Molybdopterin synthase sulfur carrier subunit, from a Planctomycetaceae bacterium, is the target of the 64-residue minibinder shown here.

Target sequence: MNIRLQLFAKAQDLVGAREVTLSLAPDATVGDLRTTLGETYPALVPLLPHLLFAANGGYVSDAAPLIEGHEYAAFPPVSGG

Starting design: NIFEELLKEYGGDSEEAVRTAREVYEYFRSQGVTVEEIRQERKEFPDEELYRKLLDLVLAYASQ

The predicted pose of the binder on its target:
């Protein structure tokens, strides 16, 4: 399954793109997307644990199943620390 | 103002936080999500501390 993911702010800068497409297994979860994203873009690894995911404008947890055709987004947190 | 007060509370690079709030707000708007719907989203995920803090800043940005 192909997942389109929009990247914002620092996540966009670290990847160098506003949107990426990732190929995942048909039964993959948001947690698998997080893992695959870090494997594909090692620069994201320090940010990865704090990255927030949304689908179609709503928050999704790592346990949520991925649905092809949904518009996914990844947001960095606002606290630095 | 409330936006500046929230930036102080969350710490970190204020320019980065402003950019993040602006870009996330623009994403919500592109998805047809209204400010009121963002408020409801915040209530639905009270245990997601990082997400809640992000939405507080987004809502404060939107009221600028």
């Amino acid at each position: 399954m192909n997942i389109r993911l929009q990247l914002f702010a620092k996540a966009q800068d670290l990847v160098g793109a506003r949107e990426v497409t990732l190929s995942l297994a048909p039964d993959a979860t948001v947690g698998d997307l997080r893992t695959t994203l870090g494997e594909t873009y090692p620069a994201l690894v320090p940010l990865l644990p704090h990255l927030l995911f949304a689908a179609n404008g709503g928050y999704v947890s790592d346990a949520a199943p991925l649905i092809e055709g949904h518009e996914y987004a990844a947001f960095p947190p606002v606290s630095g620390g | 103002n409330i936006f500046e007060e929230l930036l102080k509370e969350y710490g970190g690079d204020s320019e980065e936080a402003v950019r993040t709030a602006r870009e996330v707000y623009e994403y919500f708007r592109s998805q047809g999500v209204t400010v009121e719907e963002i408020r409801q989203e915040r209530k639905e995920f009270p245990d997601e501390e990082l997400y809640r803090k992000l939405l507080d800043l987004v809502l404060a940005y939107a009221s600028q």

Every structure, contact and effect on binding described here is computed from models, and none has been tested in the laboratory.

### Trial 1: positions 12, 41 and 48

The first trial changes G to T at position 12, E to M at position 41 and E to Y at position 48. Together they are expected to reduce affinity relative to the starting design, which stays the running best. In the binder's helix 3, E41 hydrogen-bonds to the backbone of target Y59; M41 only grazes G57 and G58. In a loop, E48 hydrogen-bonds to Y59 and rests against it, while Y48 keeps the contact, adds L52 and loses the hydrogen bond. T12, also in a loop, finds no lasting partner. The loss of two polar contacts around Y59 probably matters, though the three changes cannot be separated.

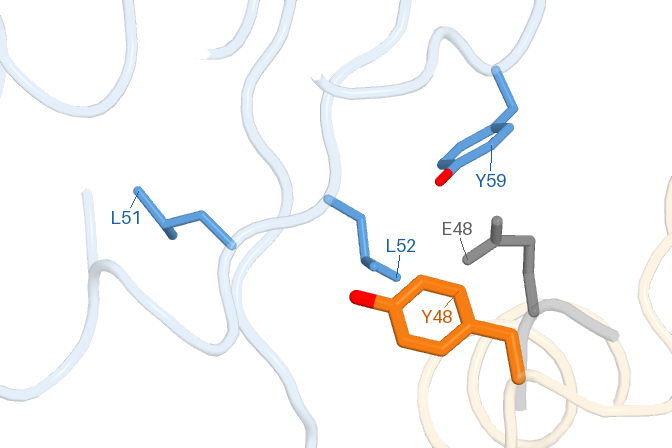
Close-up of E to Y at position 48, with the old side chain in gray, the new one in orange and target residues L51, L52 and Y59 in blue. Dashes in these pictures mark polar contacts in a single prediction; the text goes by what most predictions agree on, which may be fewer bonds.

### Trial 2: positions 14 and 50

This trial makes two changes, S to P at position 14 and L to D at position 50, and the pair is predicted to stabilize the complex. Both are carried forward in a new running best. Position 14, in helix 2, touches nothing on the target before or after. In helix 4, L50 lies against target H50, L52 and P77, whereas D50 keeps only L52. Binder T20 also lets go of V78. The design therefore improves while losing contacts, which the interface does not explain, and the two changes are never tested apart.

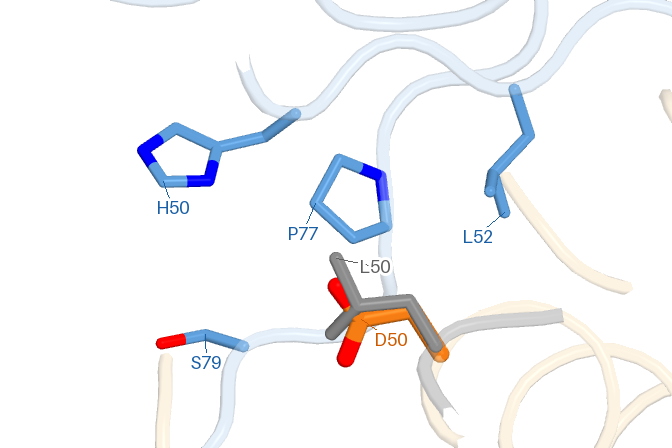
Close-up of L to D at position 50, with target residues H50, L52, P77 and S79.

### Trial 3: positions 19 and 23

Here R becomes M at position 19 and E becomes A at position 23, both in helix 2. Predicted affinity decreases sharply, and the running best is kept. R19 forms a salt bridge with target D13, hydrogen-bonds to the backbone of A9 and lies against A9; M19 holds none of these. E23 touches F8 and hydrogen-bonds to the backbone of A9, and A23 keeps only the F8 contact. The likely reason is charge and polarity: neither M nor A can replace a salt bridge or a side-chain hydrogen bond.

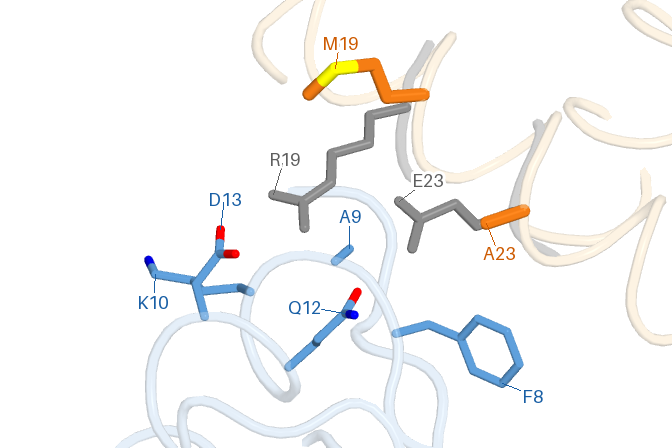
Close-up of R to M at position 19 and E to A at position 23, with target residues F8, A9, K10, Q12 and D13.

### Trial 4: positions 10, 16 and 45

Trial 4 combines Y to H at position 10, E to A at position 16 and F to L at position 45. The set is predicted to destabilize the complex strongly, so none of it is kept. In helix 1, Y10 leans on target V78, while H10 makes only slight contact with V78 and S79. In helix 2, E16 hydrogen-bonds to the backbone of K10 but also sits near the like-charged D13; A16 does neither. In a loop, F45 lies against Y59 and L45 does not reach it. Losing an aromatic neighbor for Y59 may contribute, but the blame cannot be divided.

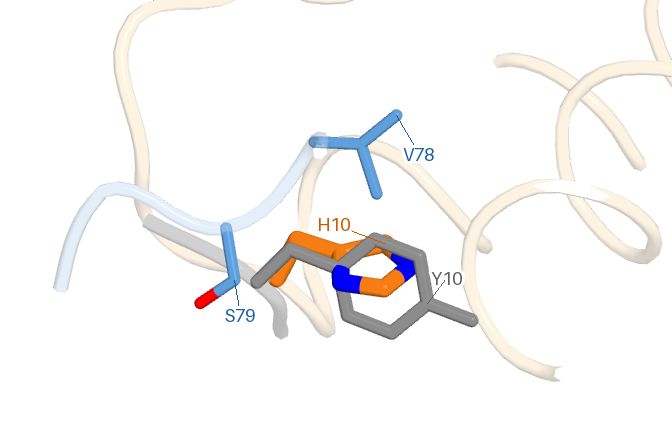
Close-up of Y to H at position 10, with target residues V78 and S79.

### Trial 5: positions 18, 27 and 50

The changes are V to L at position 18, Y to R at position 27 and D to E at position 50. As a group they are expected to reduce affinity, and the running best stands. Y27, in helix 2, touches target F8, G57, A73 and F75 and hydrogen-bonds to the backbone of N56, G57 and E71. R27 gains a hydrogen bond to Q6 but gives up G57 and the backbone bonds to N56 and G57. In helix 4, E50 adds P77 and hydrogen bonds to S79 and the backbone of V78 and S79. Position 18, in helix 2, makes no contact either way. One reading is that a charged chain suits the partly apolar pocket around position 27 less well than an aromatic one.

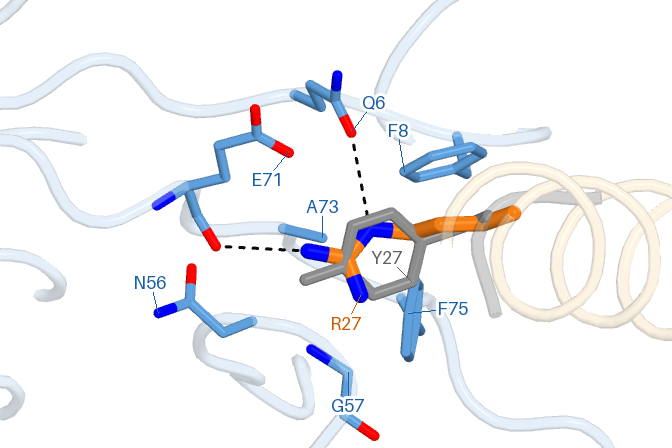
Close-up of Y to R at position 27, with target residues Q6, F8, N56, G57, E71, A73 and F75.

### Trial 6: positions 24 and 48

With V to Y at position 24 and E to M at position 48, predicted affinity decreases by a large margin. The running best is unchanged. V24, in helix 2, rests on target F75, and so does Y24. In its loop, M48 still touches Y59 but cannot keep E48's hydrogen bond to it. Elsewhere, Y27 gains A54, while E16 loses the backbone of K10 and D50 loses L52. The bulk of Y24 may disturb its surroundings, but the trial does not isolate it from the change at 48.

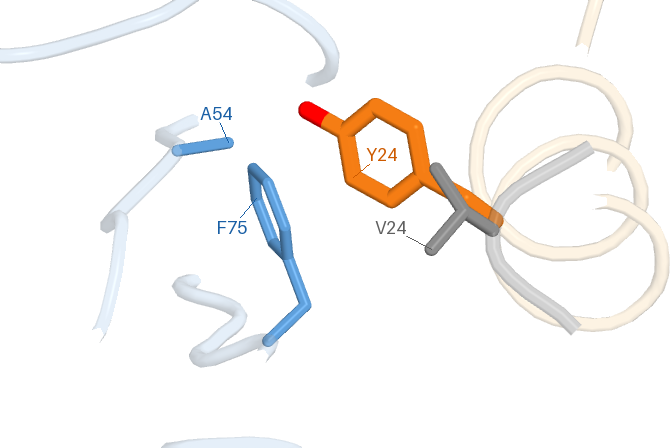
Close-up of V to Y at position 24, with target residues A54 and F75.

### Trial 7: positions 12 and 45

This trial places Y instead of G at position 12 and G instead of F at position 45, both in loops. The combination is predicted to destabilize the complex, and the running best carries on as before. Y12 reaches target V78, which G12 does not, but Y10 loses that same residue. G45 has no side chain to set against Y59, although neighboring P46 now touches it. The lost aromatic contact at 45 is a plausible cost that the gains do not repay.

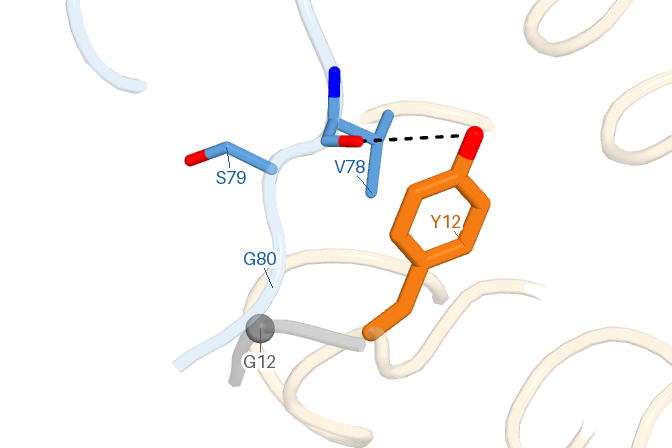
Close-up of G to Y at position 12, with target residues V78, S79 and G80.

### Trial 8: positions 18 and 23

Two changes in helix 2, V to R at position 18 and E to Q at position 23, are expected to enhance affinity. Both enter the running best. R18 makes no steady contact with the target, just like V18. Q23 keeps everything E23 had: the contact with target F8 and the hydrogen bond to the backbone of A9. Two other contacts disappear, Y10 with V78 and E16 with the backbone of K10. The contacts therefore do not account for the gain, nor show which change brings it.

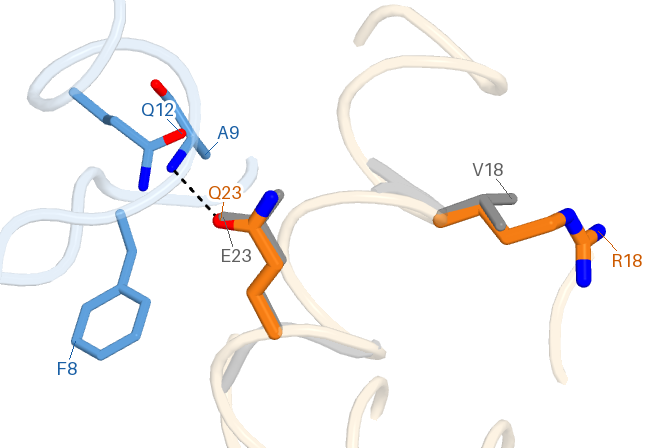
Close-up of E to Q at position 23 and V to R at position 18, with target residues F8, A9 and Q12.

### Trial 9: positions 12 and 45

Position 12 goes from G to L and position 45 from F to Y. Predicted affinity decreases, leaving the running best in place. In its loop, G12 only brushes target V78, while L12 rests on both V78 and S79. Y45, in the other loop, still lies against Y59 as F45 does. T20 loses its contact with P76. These small shifts do not clearly explain the loss, and more contact at position 12 does not rescue the pair.

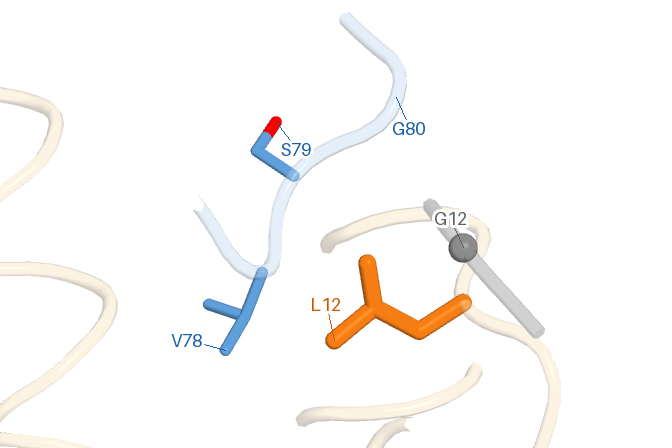
Close-up of G to L at position 12, with target residues V78, S79 and G80.

### Trial 10: positions 19, 31 and 57

R to F at position 19, Q to S at position 31 and L to I at position 57 are tried together, and they are predicted to destabilize the complex severely. The running best does not move. In helix 2, R19 gives up its salt bridge with target D13, and F19 merely skims A9. Further along that helix, Q31 touches N56, G57 and E71 and hydrogen-bonds to E71; S31 makes only slight contact with N56 and G57. In helix 4, I57 stays on V78 as L57 does. The loss of charge at 19 and of reach at 31 are the likeliest causes, though they are not separated.

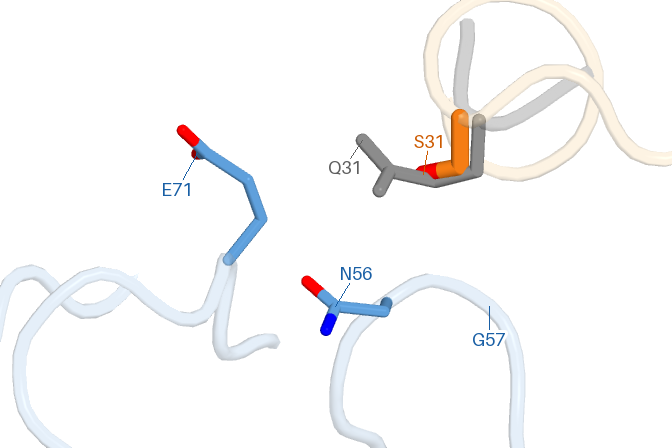
Close-up of Q to S at position 31, with target residues N56, G57 and E71.

### Trial 11: positions 1 and 12

Trial 11 changes N to P at position 1 and G to L at position 12, both in loops. Predicted affinity stays about the same, and neither change is adopted. Position 1 has no contact with the target in either form. L12 again settles on target V78 and S79, and again T20 loses P76. E41 gains G58 and Y51 gains F75. Since G to L at 12 is nearly neutral here, the loss in trial 9 may owe more to F to Y at 45, unless the new P1 hides a cost.

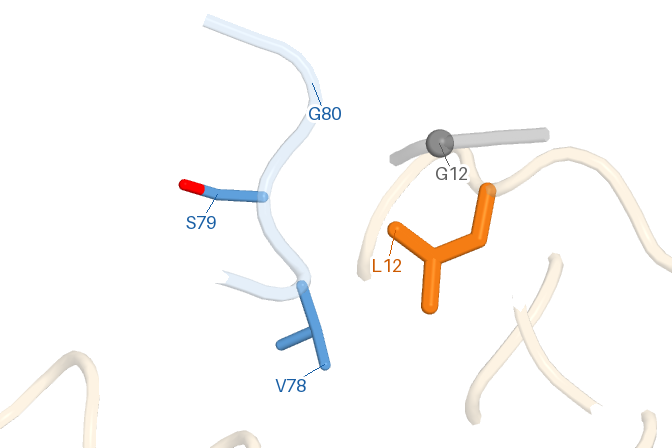
Close-up of G to L at position 12, with target residues V78, S79 and G80.

### Trial 12: positions 27 and 31

In helix 2, Y becomes D at position 27 and Q becomes L at position 31. The pair is expected to reduce affinity greatly, so the running best remains. Before the changes, Y27 touches target Q6, F8, G57, A73 and F75 and hydrogen-bonds to the backbone of N56, G57 and E71, while Q31 hydrogen-bonds to E71 and rests on N56, G57 and E71. Afterwards the model cannot place the binder reliably, so no new contacts can be read. A small, charged D is a poor match for the apolar contacts of Y27, which may be part of the reason.

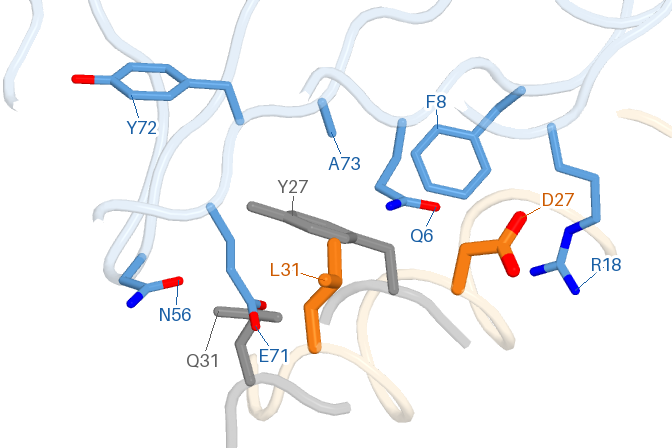
Close-up of Y to D at position 27 and Q to L at position 31, with target residues Q6, F8, R18, N56, E71, Y72 and A73.

### Trial 13: positions 20, 48 and 50

The three changes are T to L at position 20, E to Y at position 48 and D to M at position 50. Together they produce a large predicted decrease in affinity, and the running best is retained. In helix 2, L20 keeps target P76 and V78 and adds A9. Y48 stays against Y59 without E48's hydrogen bond. In helix 4, M50 trades L52 for P77, and L54 also loses L52. The missing hydrogen bond at 48 probably costs something, but it is not isolated from the other two changes.

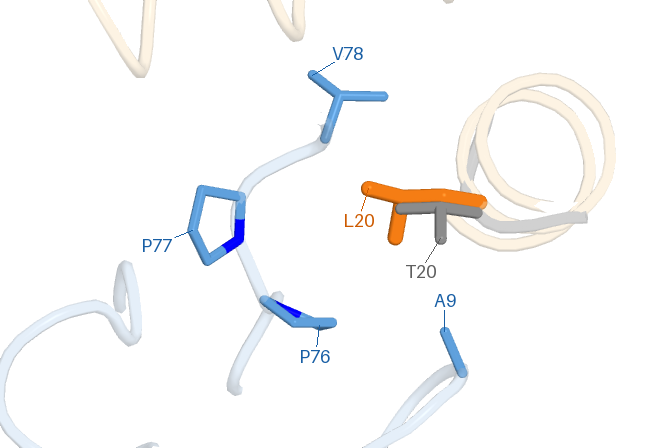
Close-up of T to L at position 20, with target residues A9, P76, P77 and V78.

### Trial 14: positions 16, 31 and 41

E to L at position 16, Q to K at position 31 and E to D at position 41 are predicted, as a set, to destabilize the complex. The running best is still the reference. L16 rests on target K10 and removes the like charge near D13. K31 forms a salt bridge with E71 and keeps G57, but loses N56. In helix 3, D41 only skims Y59, without E41's hydrogen bond to its backbone. D carries the same charge as E but is shorter, so lost reach at 41 is a reasonable suspect.

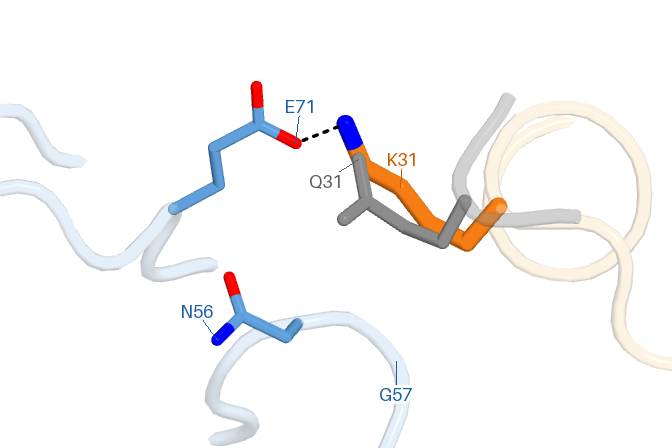
Close-up of Q to K at position 31, with target residues N56, G57 and E71.

### Trial 15: positions 19, 50 and 51

This trial swaps R for M at position 19, D for Y at position 50 and Y for F at position 51. Predicted affinity decreases heavily, and all three are dropped. Beforehand, R19 pairs with target D13 and touches A9, D50 rests on L52, and Y51, in helix 4, lies against L52 and Y59. The changed binder has no dependable modeled position, so its contacts are unknown. M19 cannot form the salt bridge with D13, which probably accounts for part of the loss.

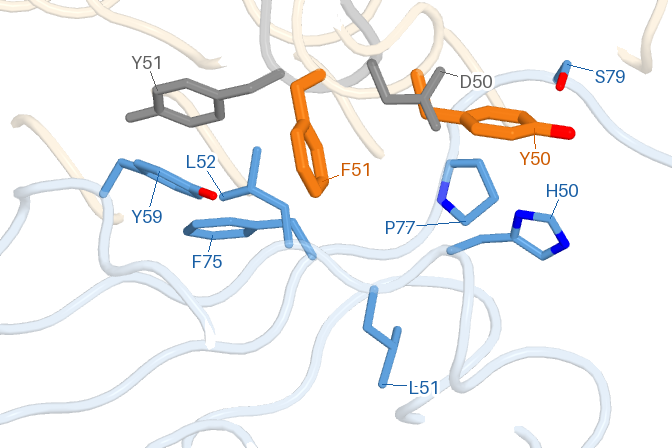
Close-up of D to Y at position 50 and Y to F at position 51, with target residues H50, L51, L52, Y59, F75, P77 and S79.

### Trial 16: positions 41 and 51

With E to W at position 41 and Y to E at position 51, the complex is predicted to be strongly destabilized. The running best holds. W41 lies against target G58 and Y59 but loses the hydrogen bond to the backbone of Y59. E51 keeps L52 and gives up Y59. R19 gains a hydrogen bond to Q12, while Y27 loses Q6 and the backbone of N56. Replacing an aromatic ring with a charge beside Y59 is a likely part of the problem.

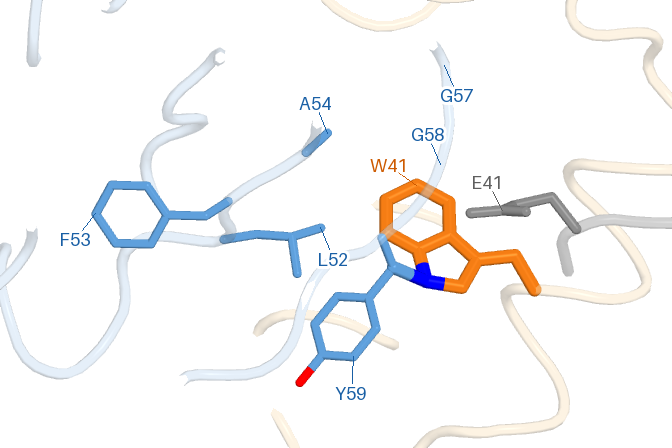
Close-up of E to W at position 41, with target residues L52, F53, A54, G57, G58 and Y59.

### Trial 17: positions 27, 51 and 54

Y to F at position 27, Y to F at position 51 and L to E at position 54 are expected, in combination, to reduce affinity by a wide margin. No change is carried forward. F27 still touches target F8, A73 and F75 and adds A54, but all three hydrogen bonds to the target's backbone are gone. F51 keeps both L52 and Y59. In helix 4, L54 rests on L52, F75 and V78; E54 leaves F75 and gains Y59, P77 and a hydrogen bond to the backbone of V78. F lacks the hydroxyl of Y, which fits the lost hydrogen bonds at 27.

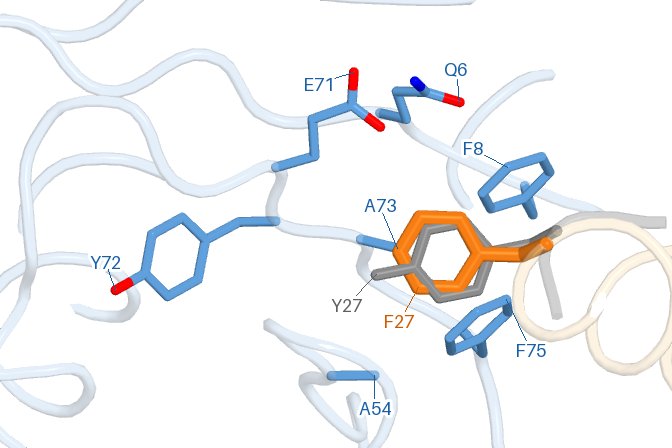
Close-up of Y to F at position 27, with target residues Q6, F8, A54, E71, Y72, A73 and F75.

### Trial 18: positions 2, 7 and 23

Trial 18 takes I to S at position 2, L to V at position 7 and Q back to E at position 23. The three together are predicted to stabilize the complex, and they join the running best. Positions 2, in a loop, and 7, in helix 1, have no steady contact with the target before or after. E23 has the same contacts as Q23, with F8 and the backbone of A9. E16 no longer sits close to the like-charged D13, which may help a little, but the contacts leave most of the gain unexplained.

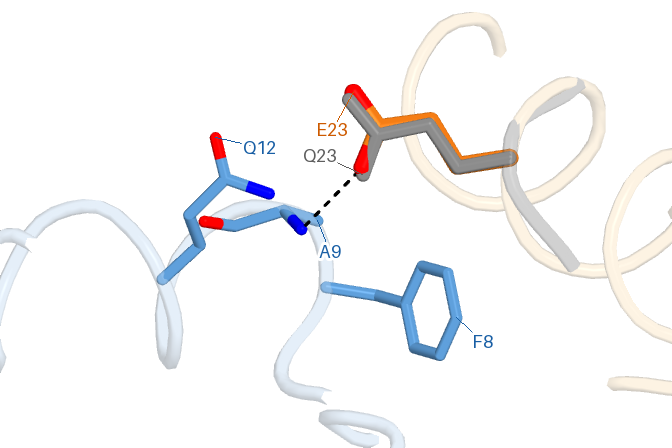
Close-up of Q to E at position 23, with target residues F8, A9 and Q12.

### Trial 19: positions 41 and 54

Here E becomes D at position 41 and L becomes Y at position 54. The two are expected to reduce affinity substantially, and the running best is left as it was. Y54 keeps target L52, F75 and V78, adds P76 and P77, and hydrogen-bonds to the backbone of F75 and P76. D41 again merely skims Y59, with G58 beside it, and lacks the hydrogen bond. T20 loses P76. The shorter acid at 41 is a probable cost; why the extra contacts at 54 do not offset it is not evident.

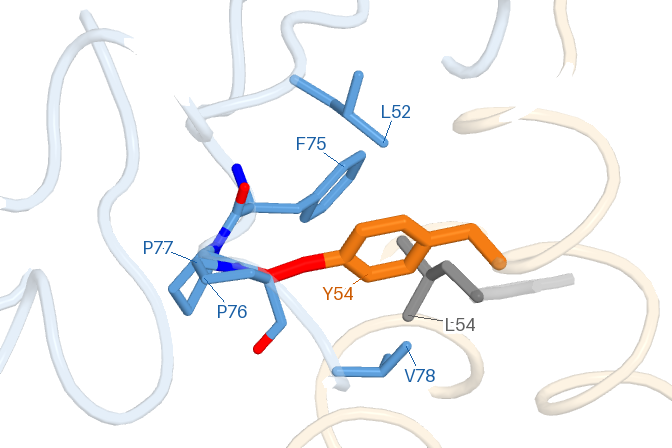
Close-up of L to Y at position 54, with target residues L52, F75, P76, P77 and V78.

### The final design

The overall best is the design from trial 18, predicted to bind far more strongly than the start.

Final design: NSFEELVKEYGGDPEEARRTAREVYEYFRSQGVTVEEIRQERKEFPDEEDYRKLLDLVLAYASQ

It differs from the start by S2, V7, P14, R18 and D50; position 23 is E again. Of these five, only D50 touches the target, at L52.

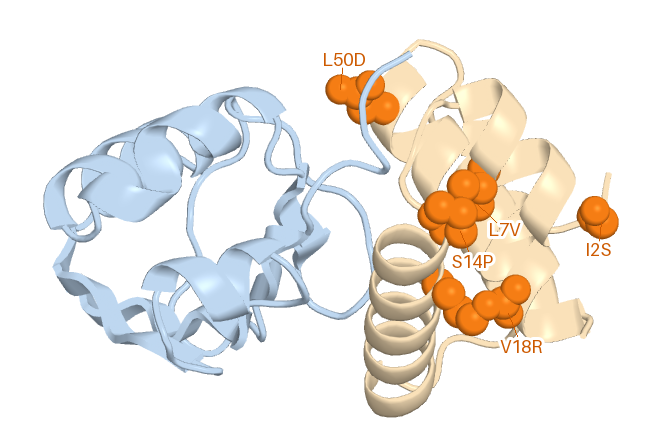
The whole final complex, with the target in pale blue, the binder in pale orange and the side chains that differ from the start as orange spheres.

### What this target wants from a binder

The predictions favor keeping the main contacts of helix 2. Position 19 wants a positive, long side chain for D13 and A9: M and F both appear only in sharply weaker designs. Position 27 wants Y, which combines an aromatic surface for F8, A73 and F75 with hydrogen bonds to the backbone; R, D and F all come with losses. Position 31 favors Q, which reaches N56, G57 and E71, over S, L or K. At 23, E and Q both serve, while A appears in a much weaker design.

Around Y59, the predictions favor E at 41 and 48, each with a hydrogen bond, and aromatic residues at 45 and 51. F is the best choice seen at 45, and Y at 51. At 54, L suits the apolar patch of L52, F75 and V78 better than E or Y. V at 24 is also worth keeping.

Things to avoid are shortening E41, removing the charge at 19, and assuming that more contact means stronger predicted binding. Filling position 12 never helps, and at 50, D does better than E, M or Y in the sets tried. Nearly all these changes were made in company, so each lesson is a leaning rather than a proof. The gains come largely from positions with little or no contact, for reasons the modeled interface does not reveal.